# Side-chain replacements in an antibody Fv against a DUF4279 domain-containing protein

Target, a DUF4279 domain-containing protein from Alphaproteobacteria: MVEVRFTAASLRIIGEDLNVEEITSLLEVAPHRAMNKGDVEERPNGQKVVSRTGIWSRKVDRSSPANLDAQIAELLEPLPQNLSVWQLLTKRFRTEVFCGAFMLEGNEGLGLNPETLLALGSRGIALELDIYGPERTDHIAPLPHEFN

Starting Fv, numbered sequentially along each chain: VH: DVQLQESGPSLVKPSQTLSLTCSVTGDSIKDGLWSWIRKFPGNRLEYMGYVSYNGNTKYNPSLKSRISITRDTSKNQYYLDLNSVTTEDTATYYCANSVYIYWGQGTLVTVSA VL: DIVLTQSPATLSVTPGNSVSLSCRASQSVDQALHWYQQKSHESPRLLIKAADMLESGIPSRFSGSGSGTDFTLSINSVETEDFGMYFCQQIKKSPLTFGGGTKLEIK

In silico complex, binder last:
Amino acid sequence: MVEVRFTAASLRIIGEDLNVEEITSLLEVAPHRAMNKGDVEERPNGQKVVSRTGIWSRKVDRSSPANLDAQIAELLEPLPQNLSVWQLLTKRFRTEVFCGAFMLEGNEGLGLNPETLLALGSRGIALELDIYGPERTDHIAPLPHEFN
Amino acid sequence: DVQLQESGPSLVKPSQTLSLTCSVTGDSIKDGLWSWIRKFPGNRLEYMGYVSYNGNTKYNPSLKSRISITRDTSKNQYYLDLNSVTTEDTATYYCANSVYIYWGQGTLVTVSA
Amino acid sequence: DIVLTQSPATLSVTPGNSVSLSCRASQSVDQALHWYQQKSHESPRLLIKAADMLESGIPSRFSGSGSGTDFTLSINSVETEDFGMYFCQQIKKSPLTFGGGTKLEIK
Repeated sequence: MVEVRFTAASLRIIGEDLNVEEITSLLEVAPHRAMNKGDVEERPNGQKVVSRTGIWSRKVDRSSPANLDAQIAELLEPLPQNLSVWQLLTKRFRTEVFCGAFMLEGNEGLGLNPETLLALGSRGIALELDIYGPERTDHIAPLPHEFN
Repeated sequence: DVQLQESGPSLVKPSQTLSLTCSVTGDSIKDGLWSWIRKFPGNRLEYMGYVSYNGNTKYNPSLKSRISITRDTSKNQYYLDLNSVTTEDTATYYCANSVYIYWGQGTLVTVSA
Repeated sequence: DIVLTQSPATLSVTPGNSVSLSCRASQSVDQALHWYQQKSHESPRLLIKAADMLESGIPSRFSGSGSGTDFTLSINSVETEDFGMYFCQQIKKSPLTFGGGTKLEIK
């Protein structure tokens, strides 16, 4: 298995009817980003964007070399271990770990330990991967804002 | 541990602005959501609104034209301004954190001539 | 706005007996309902989050149940320290709203 260039990871809870106060209260941890539908967010370039959905998220630092297992463990560590909390969230909201994997070579692999898969699976958290091939600066879009 | 403490005048005249400060220790207001709640005589509670980590606010629509919640992250304080008060605004005012676990002690504000 | 109706308004009980307090919502709030206790001269104290999840440090004699529009706070074997006001709060939809409260008093 070859090393990827780096990995990024965030936990996201998404839904039209999401109330940021409810999610924060249930999880008992402050979000890094949280928007109700219709909230205004100012981008670094000064542009104002109206959120089209509710979102609650936390992220961890990028890892180079790639280490999604450690990143996912760090995302989950401060959050409730009580599965009833996660059942409430996943019943009502899309709940996922969103990962970016940035490859050094075109045939690189990426693996997750059974313990990581169990931690996500037992909580009902989906894994979403966005895999980028070897970088050509004039052909690669800027990173999505959820990885910044 | 996190502590919140309200401060401000206990008496405000009708038509004036009620201004309160919440001082926060043990946590940073750069994170989370920071709320104001009030309790009227007769034990009715009213959620007033919050200011969030990025300065966004959400207000009870019944107060939207009169309420402003702001913050000063350098002082770790956030504020309530309620304009054009009447005797109906007489209440005990609480600040509370985003998970409603930590509340201030409350400060009674009386609006009377 | 979502109206929360608490009943009874006042509940008199002898210590050692068990009680149930009701909170009814005007529309479904799923499980997005908190319960608070407020004793005289104190701030509200979160007891139960999400209808049935007991907060850390709250005695196990407290429990919550319900979903949708009908919610119950139960206190098994009331102690003298439990007397005071009890409020429910919905957190599903802005503006957040509280019930009118139930006063628990000694019989």

All structures, and all judgments of whether a replacement strengthens, weakens or preserves binding, are computed rather than measured.

## CDR-L3 and the CDR1 loops

Light-chain I91L, in CDR-L3, is a predicted improvement on the starting design. Both isoleucine and leucine rest against target E22, but the mutant gains a salt bridge from heavy-chain K58 to target D39 and a hydrogen bond from light-chain S94 to target N19. Leucine has the same size as isoleucine and branches farther from the backbone, which may let the Fv settle more favorably. This mutant becomes the current lead.

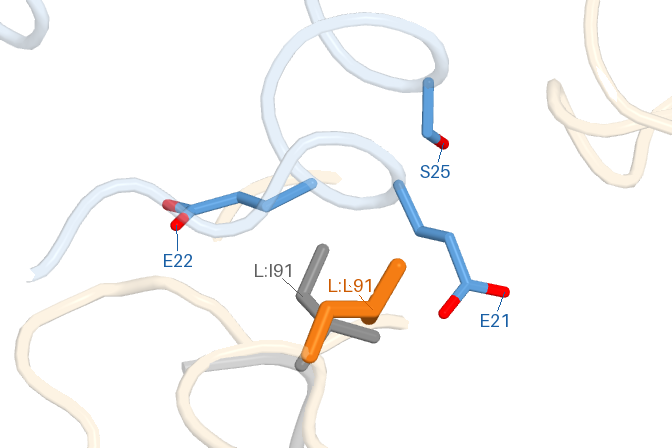
Light-chain I91L beside target E21, E22 and S25, with the old side chain in gray, the new one in orange and target residues in blue. In every panel, a dashed line is a polar contact in that particular model; the text follows the consensus of the predictions, so the two can differ.

Should heavy-chain L33N/Y100S and light-chain L91R be made, recognition of the target is expected to deteriorate sharply. In the current lead, heavy-chain L33 of CDR-H1 lies against target V20 and E21, heavy-chain Y100 of CDR-H3 hydrogen-bonds to that same glutamate, and light-chain L91 meets target E22. The mutant cannot be placed reliably on the target. Exchanging two leucines for polar residues plausibly costs nonpolar packing, although no single replacement can be blamed. None is kept.

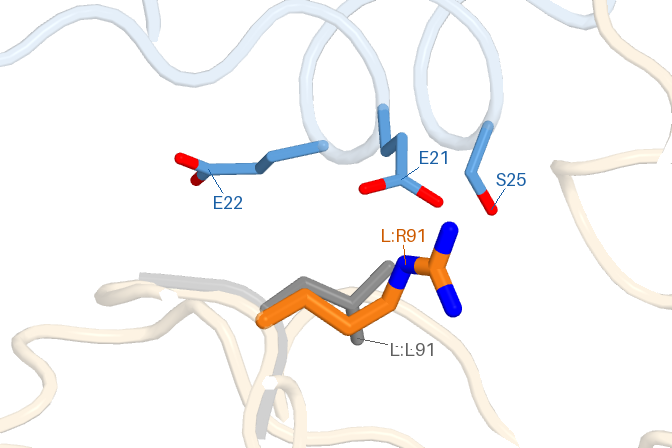
Light-chain L91R, superimposed on the earlier design's pose, with target E21, E22 and S25.

Introduced into the current lead, light-chain L96Y is a large setback for predicted binding and is discarded. This CDR-L3 leucine contacts target E21, and with tyrosine in its place no dependable binding mode emerges. Because the replacement is made alone, the loss belongs to this position, which probably lacks room for a long aromatic side chain.

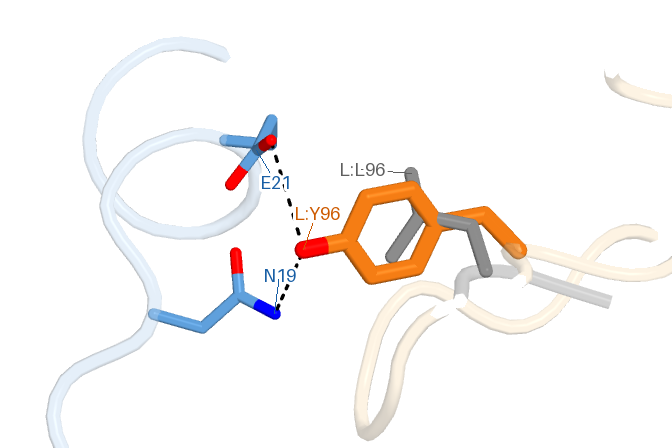
Light-chain L96Y with target N19 and E21.

The mutant combining heavy-chain G32A with light-chain Q31Y/L91R is predicted to bind far less tightly than the current lead. Beforehand, heavy-chain G32 only grazes target A30 and P31, light-chain Q31 of CDR-L1 leans on target L88, and light-chain L91 contacts target E22. The new contacts are too uncertain to describe, and the mutant is dropped. Arginine might seem a natural partner for glutamate, but its presence in a second failing combination suggests that shape matters more than charge here.

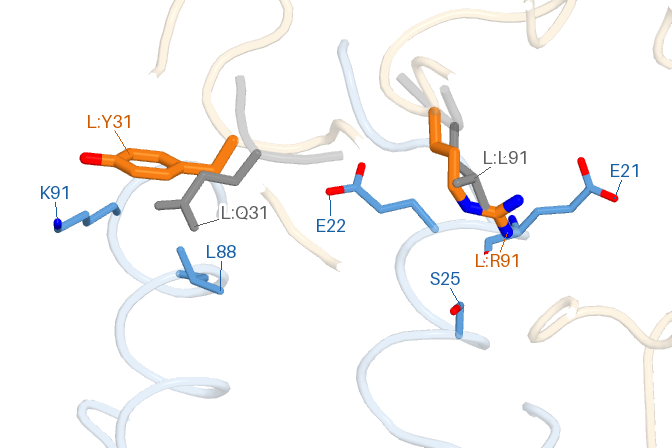
Light-chain L91R and Q31Y with target E21, E22, S25, L88 and K91.

Light-chain D30W/M53N/L91N is computed to be a severe regression from the current lead, which stands. It removes the salt bridge from light-chain D30 to target R92. It also puts small, polar asparagines where light-chain M53 of CDR-L2 covers target S84 and V85 and where light-chain L91 meets target E22. Lost hydrophobic packing is a reasonable explanation, but there is no trustworthy model of the complex to confirm it.

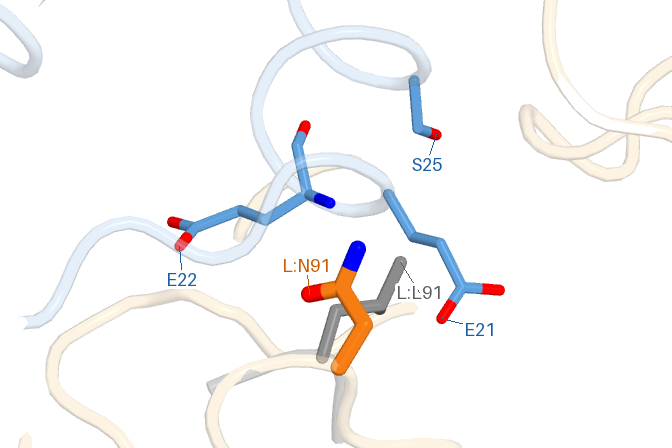
Light-chain L91N, overlaid on the earlier design's pose, with target E21, E22 and S25.

Should heavy-chain G32R/L33Y/S98D be made, recognition is predicted to deteriorate. Heavy-chain R32 hydrogen-bonds to the backbone of target E28, and D98 of CDR-H3 touches target T24 as the serine does. Heavy-chain Y33 keeps target V20 but trades E21 for T24 and P31. Nearby, heavy-chain Y53 shifts from target R33 toward P31, heavy-chain V99 leaves target T24, and heavy-chain Y100 loses its bond to target E21. The new contacts apparently do not repay this rearrangement, and the current lead is retained.

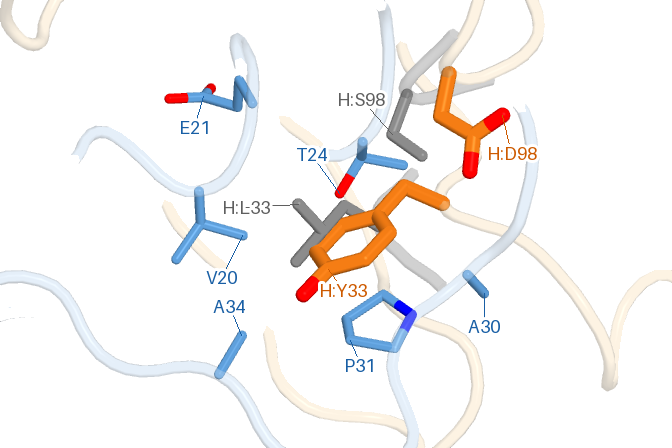
Heavy-chain L33Y and S98D with target V20, E21, T24, A30, P31 and A34.

Light-chain L96V is a neutral change for modelled binding and is not adopted. Valine still reaches target E21, which light-chain L91 now also touches, while heavy-chain V99 loses contact with target S25. Compared with tyrosine at the same position, a smaller aliphatic residue seems much easier to accommodate.

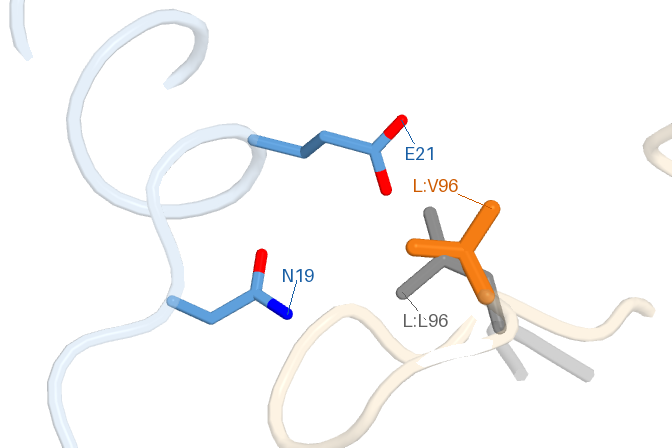
Light-chain L96V with target N19 and E21.

## The rim of the interface and CDR-H3

The light-chain Q31E mutant is expected to bind about as well as the current lead. Glutamate preserves the glutamine's contact with target L88 and adds a salt bridge to target K91. Ion pairs near solvent often yield little, because both charges are already well hydrated, and that may be the case here. The glutamine stays.

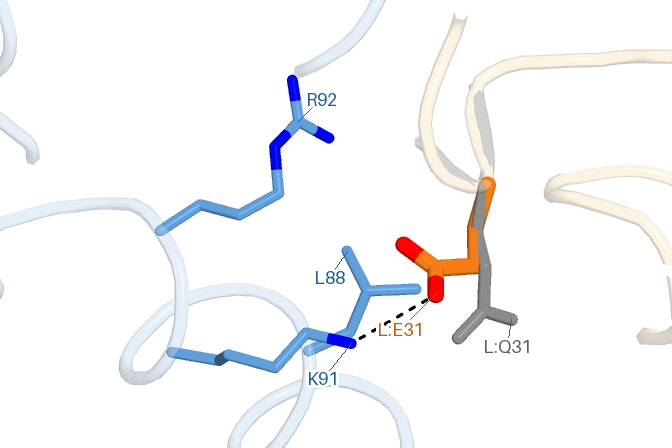
Light-chain Q31E with target L88, K91 and R92.

Heavy-chain Y53Q/I101H with light-chain D30Y is a predicted improvement on the current lead. In CDR-H2, heavy-chain Y53 lies along target H32 and R33 and bonds to the A34 backbone, whereas glutamine bonds to the backbone of target P31. In CDR-H3, heavy-chain H101 keeps the isoleucine's packing against target E28 and adds a hydrogen bond to it. Light-chain Y30 rests against target R92 in place of the aspartate's salt bridge.

Elsewhere, light-chain K92 no longer sits near the like-charged target R92, and heavy-chain Y100 loses its bond to target E21. A hydrogen-bond donor suits a glutamate and an aromatic ring suits an arginine, but their contributions cannot be separated. All three replacements are carried forward.

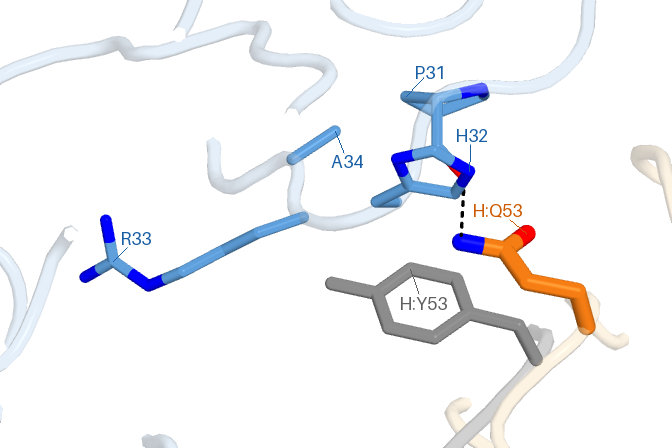
Heavy-chain Y53Q with target P31, H32, R33 and A34.

Should light-chain D52S be made, recognition is predicted to continue essentially unaltered. Neither residue at this CDR-L2 position makes a lasting contact with the target, which probably explains the indifference. Heavy-chain Q53 gains packing against target P31 without evident benefit, and the replacement is left out.

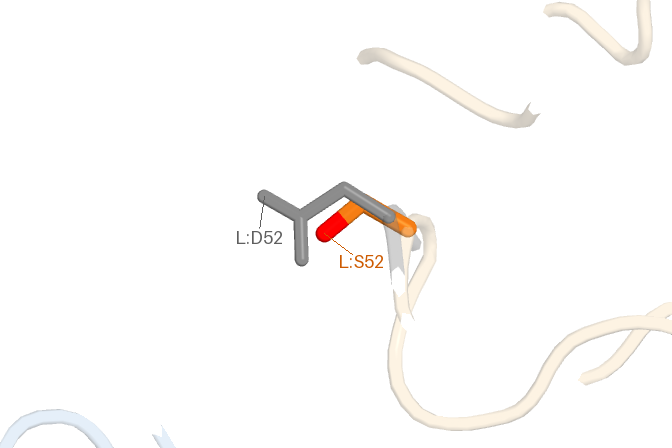
Light-chain D52S, with no target residue near enough to be drawn.

Introduced together, heavy-chain L33I/S98D and light-chain L96W are a major setback for predicted binding. In the current lead, heavy-chain L33 contacts target E21 and T24, heavy-chain S98 skims target T24 and S25, and light-chain L96 contacts target E21. The mutant finds no well-defined placement and is set aside. Tryptophan may crowd the site as tyrosine appears to, and aspartate brings negative charge toward an acidic helix, so either could contribute.

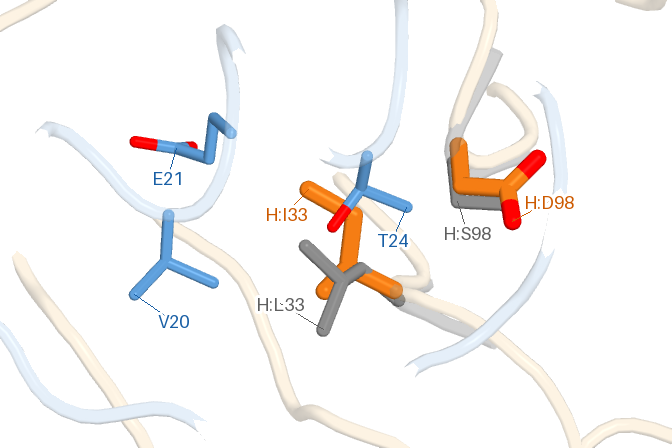
Heavy-chain L33I and S98D, superimposed on the earlier design's pose, with target V20, E21 and T24.

The mutant carrying heavy-chain V99T/Y100K and light-chain E55M is expected to bind more tightly than the current lead. Heavy-chain T99 spans target T24, E28 and V29, where valine meets only E28. Heavy-chain position 100 remains marginal, with tyrosine brushing target E21 and S25 and lysine brushing E28. Light-chain E55M, in CDR-L2, removes a carboxylate from beside target E28.

Light-chain K49 also gains packing against target L26, and the light-chain L91 backbone bonds to target N19. Removing an acid and adding a base near target E28 plausibly improves charge complementarity, though neither is tested alone. This mutant becomes the current lead.

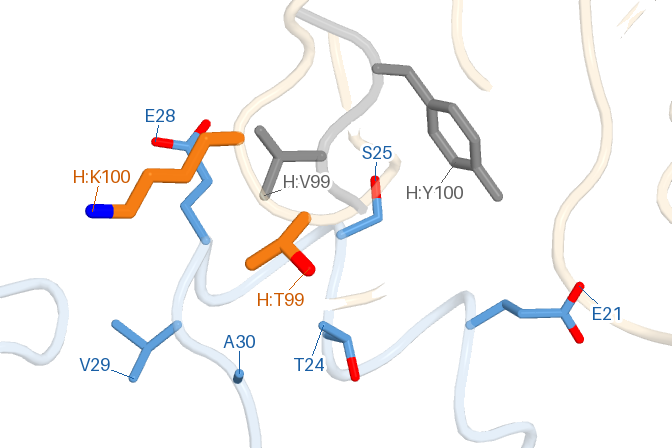
Heavy-chain V99T and Y100K with target E21, T24, S25, E28, V29 and A30.

## Around the target's acidic helix

Heavy-chain Y50L/T99V with light-chain L96F is a computed regression from the current lead and is not retained. Heavy-chain L50 of CDR-H2 still contacts target E21, and V99 keeps the threonine's partners. Light-chain F96 extends from target E21 to N19, while light-chain S94 loses its hydrogen bonds to both and the light-chain L91 backbone loses its bond to target N19. The new ring may disturb this polar network, although the loss of the heavy-chain tyrosine could also matter.

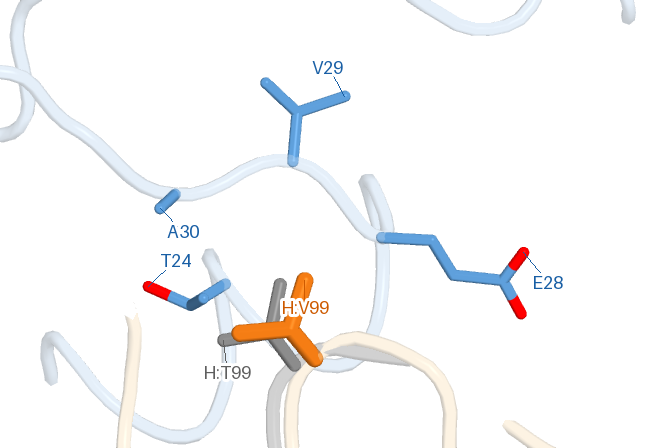
Heavy-chain T99V with target T24, E28, V29 and A30.

Should light-chain Y30L/L91Y/L96K be made, predicted recognition deteriorates greatly. The replacements remove the ring beside target R92 and both leucines facing target E21 and E22, and the resulting complex cannot be modelled with confidence. The result is consistent with a need for compact aliphatic residues in CDR-L3, even where lysine offers a complementary charge. The current lead is unchanged.

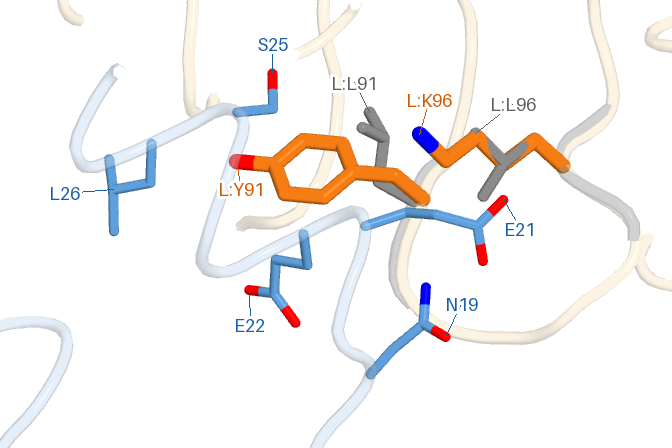
Light-chain L91Y and L96K, overlaid on the earlier design's pose, with target N19, E21, E22, S25 and L26.

Introduced into CDR-L1, light-chain H34N is neutral for predicted binding. Histidine hydrogen-bonds to target S25, which the shorter asparagine scarcely reaches, and the bond from heavy-chain H101 to target E28 also disappears. The contacts do not explain why these losses are tolerated. The histidine is kept.

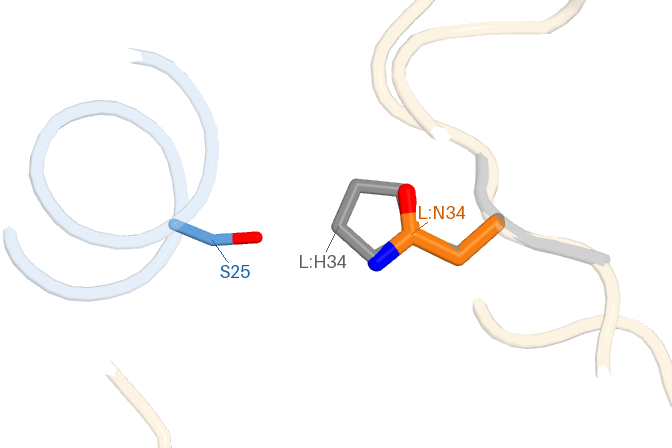
Light-chain H34N with target S25.

The heavy-chain T99V mutant is expected to bind about as well as the current lead, so threonine remains. Valine covers target T24, E28 and V29 and adds A30. Heavy-chain K100 gains a bond to the backbone of target E28, while light-chain L91 loses its backbone bond to target N19. This isolated reversion suggests that the earlier gain owes more to heavy-chain Y100K, light-chain E55M or both. It likewise points to heavy-chain Y50L, light-chain L96F or both as the cause of that mutant's regression.

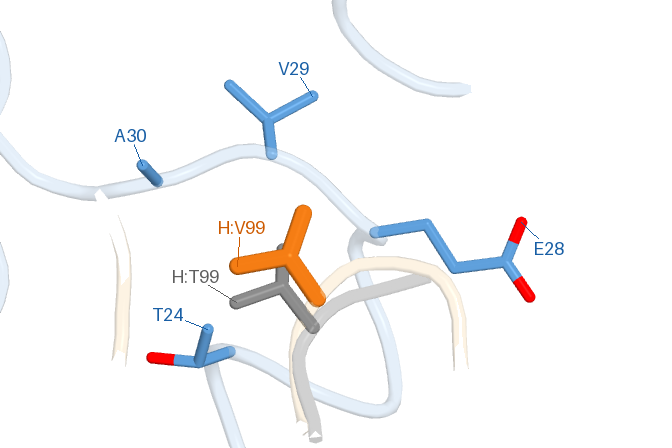
Heavy-chain T99V with target T24, E28, V29 and A30.

## The whole interface

The best design carries heavy-chain Y53Q/V99T/Y100K/I101H and light-chain D30Y/E55M/I91L. Its interface is modelled with confidence, and it is predicted to bind far better than the starting Fv.

Final sequence: VH: DVQLQESGPSLVKPSQTLSLTCSVTGDSIKDGLWSWIRKFPGNRLEYMGYVSQNGNTKYNPSLKSRISITRDTSKNQYYLDLNSVTTEDTATYYCANSTKHYWGQGTLVTVSA VL: DIVLTQSPATLSVTPGNSVSLSCRASQSVYQALHWYQQKSHESPRLLIKAADMLMSGIPSRFSGSGSGTDFTLSINSVETEDFGMYFCQQLKKSPLTFGGGTKLEIK

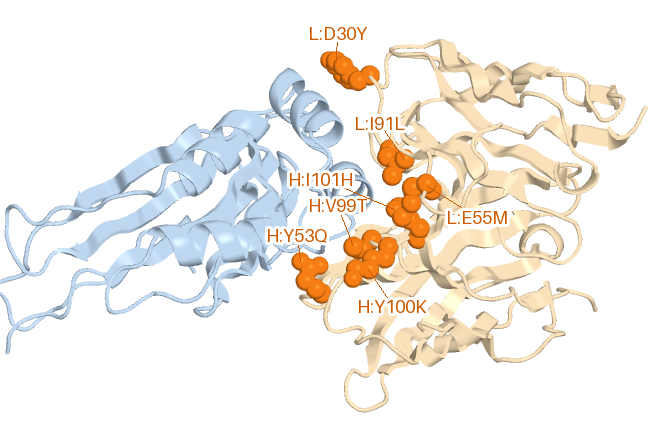
The whole final complex, with the target in pale blue, the binder in pale orange and side chains that differ from the start as orange spheres.

The predictions favor a binder that meets target E21 and E22 with compact aliphatic side chains: leucine at light-chain 91, and leucine or valine at light-chain 96. Heavy-chain L33 and Y50 complete the packing around target E21, and light-chain S94 supplies hydrogen bonds to target N19 and E21.

Around target E28, they favor neutral or basic partners. Light-chain K49 forms a salt bridge, heavy-chain 99 accepts threonine or valine, and heavy-chain K100 and H101 and light-chain M55 are supported as members of improving combinations. The same qualified support applies to heavy-chain Q53 by target P31 and light-chain Y30 by target R92.

The clearest thing to avoid is tyrosine at light-chain 96. Other aromatics or lysine there, arginine, asparagine or tyrosine at light-chain 91, replacements of heavy-chain L33, and aspartate at heavy-chain 98 are also suspect, though each is seen only in combination. An added salt bridge at the rim brings no predicted gain by itself.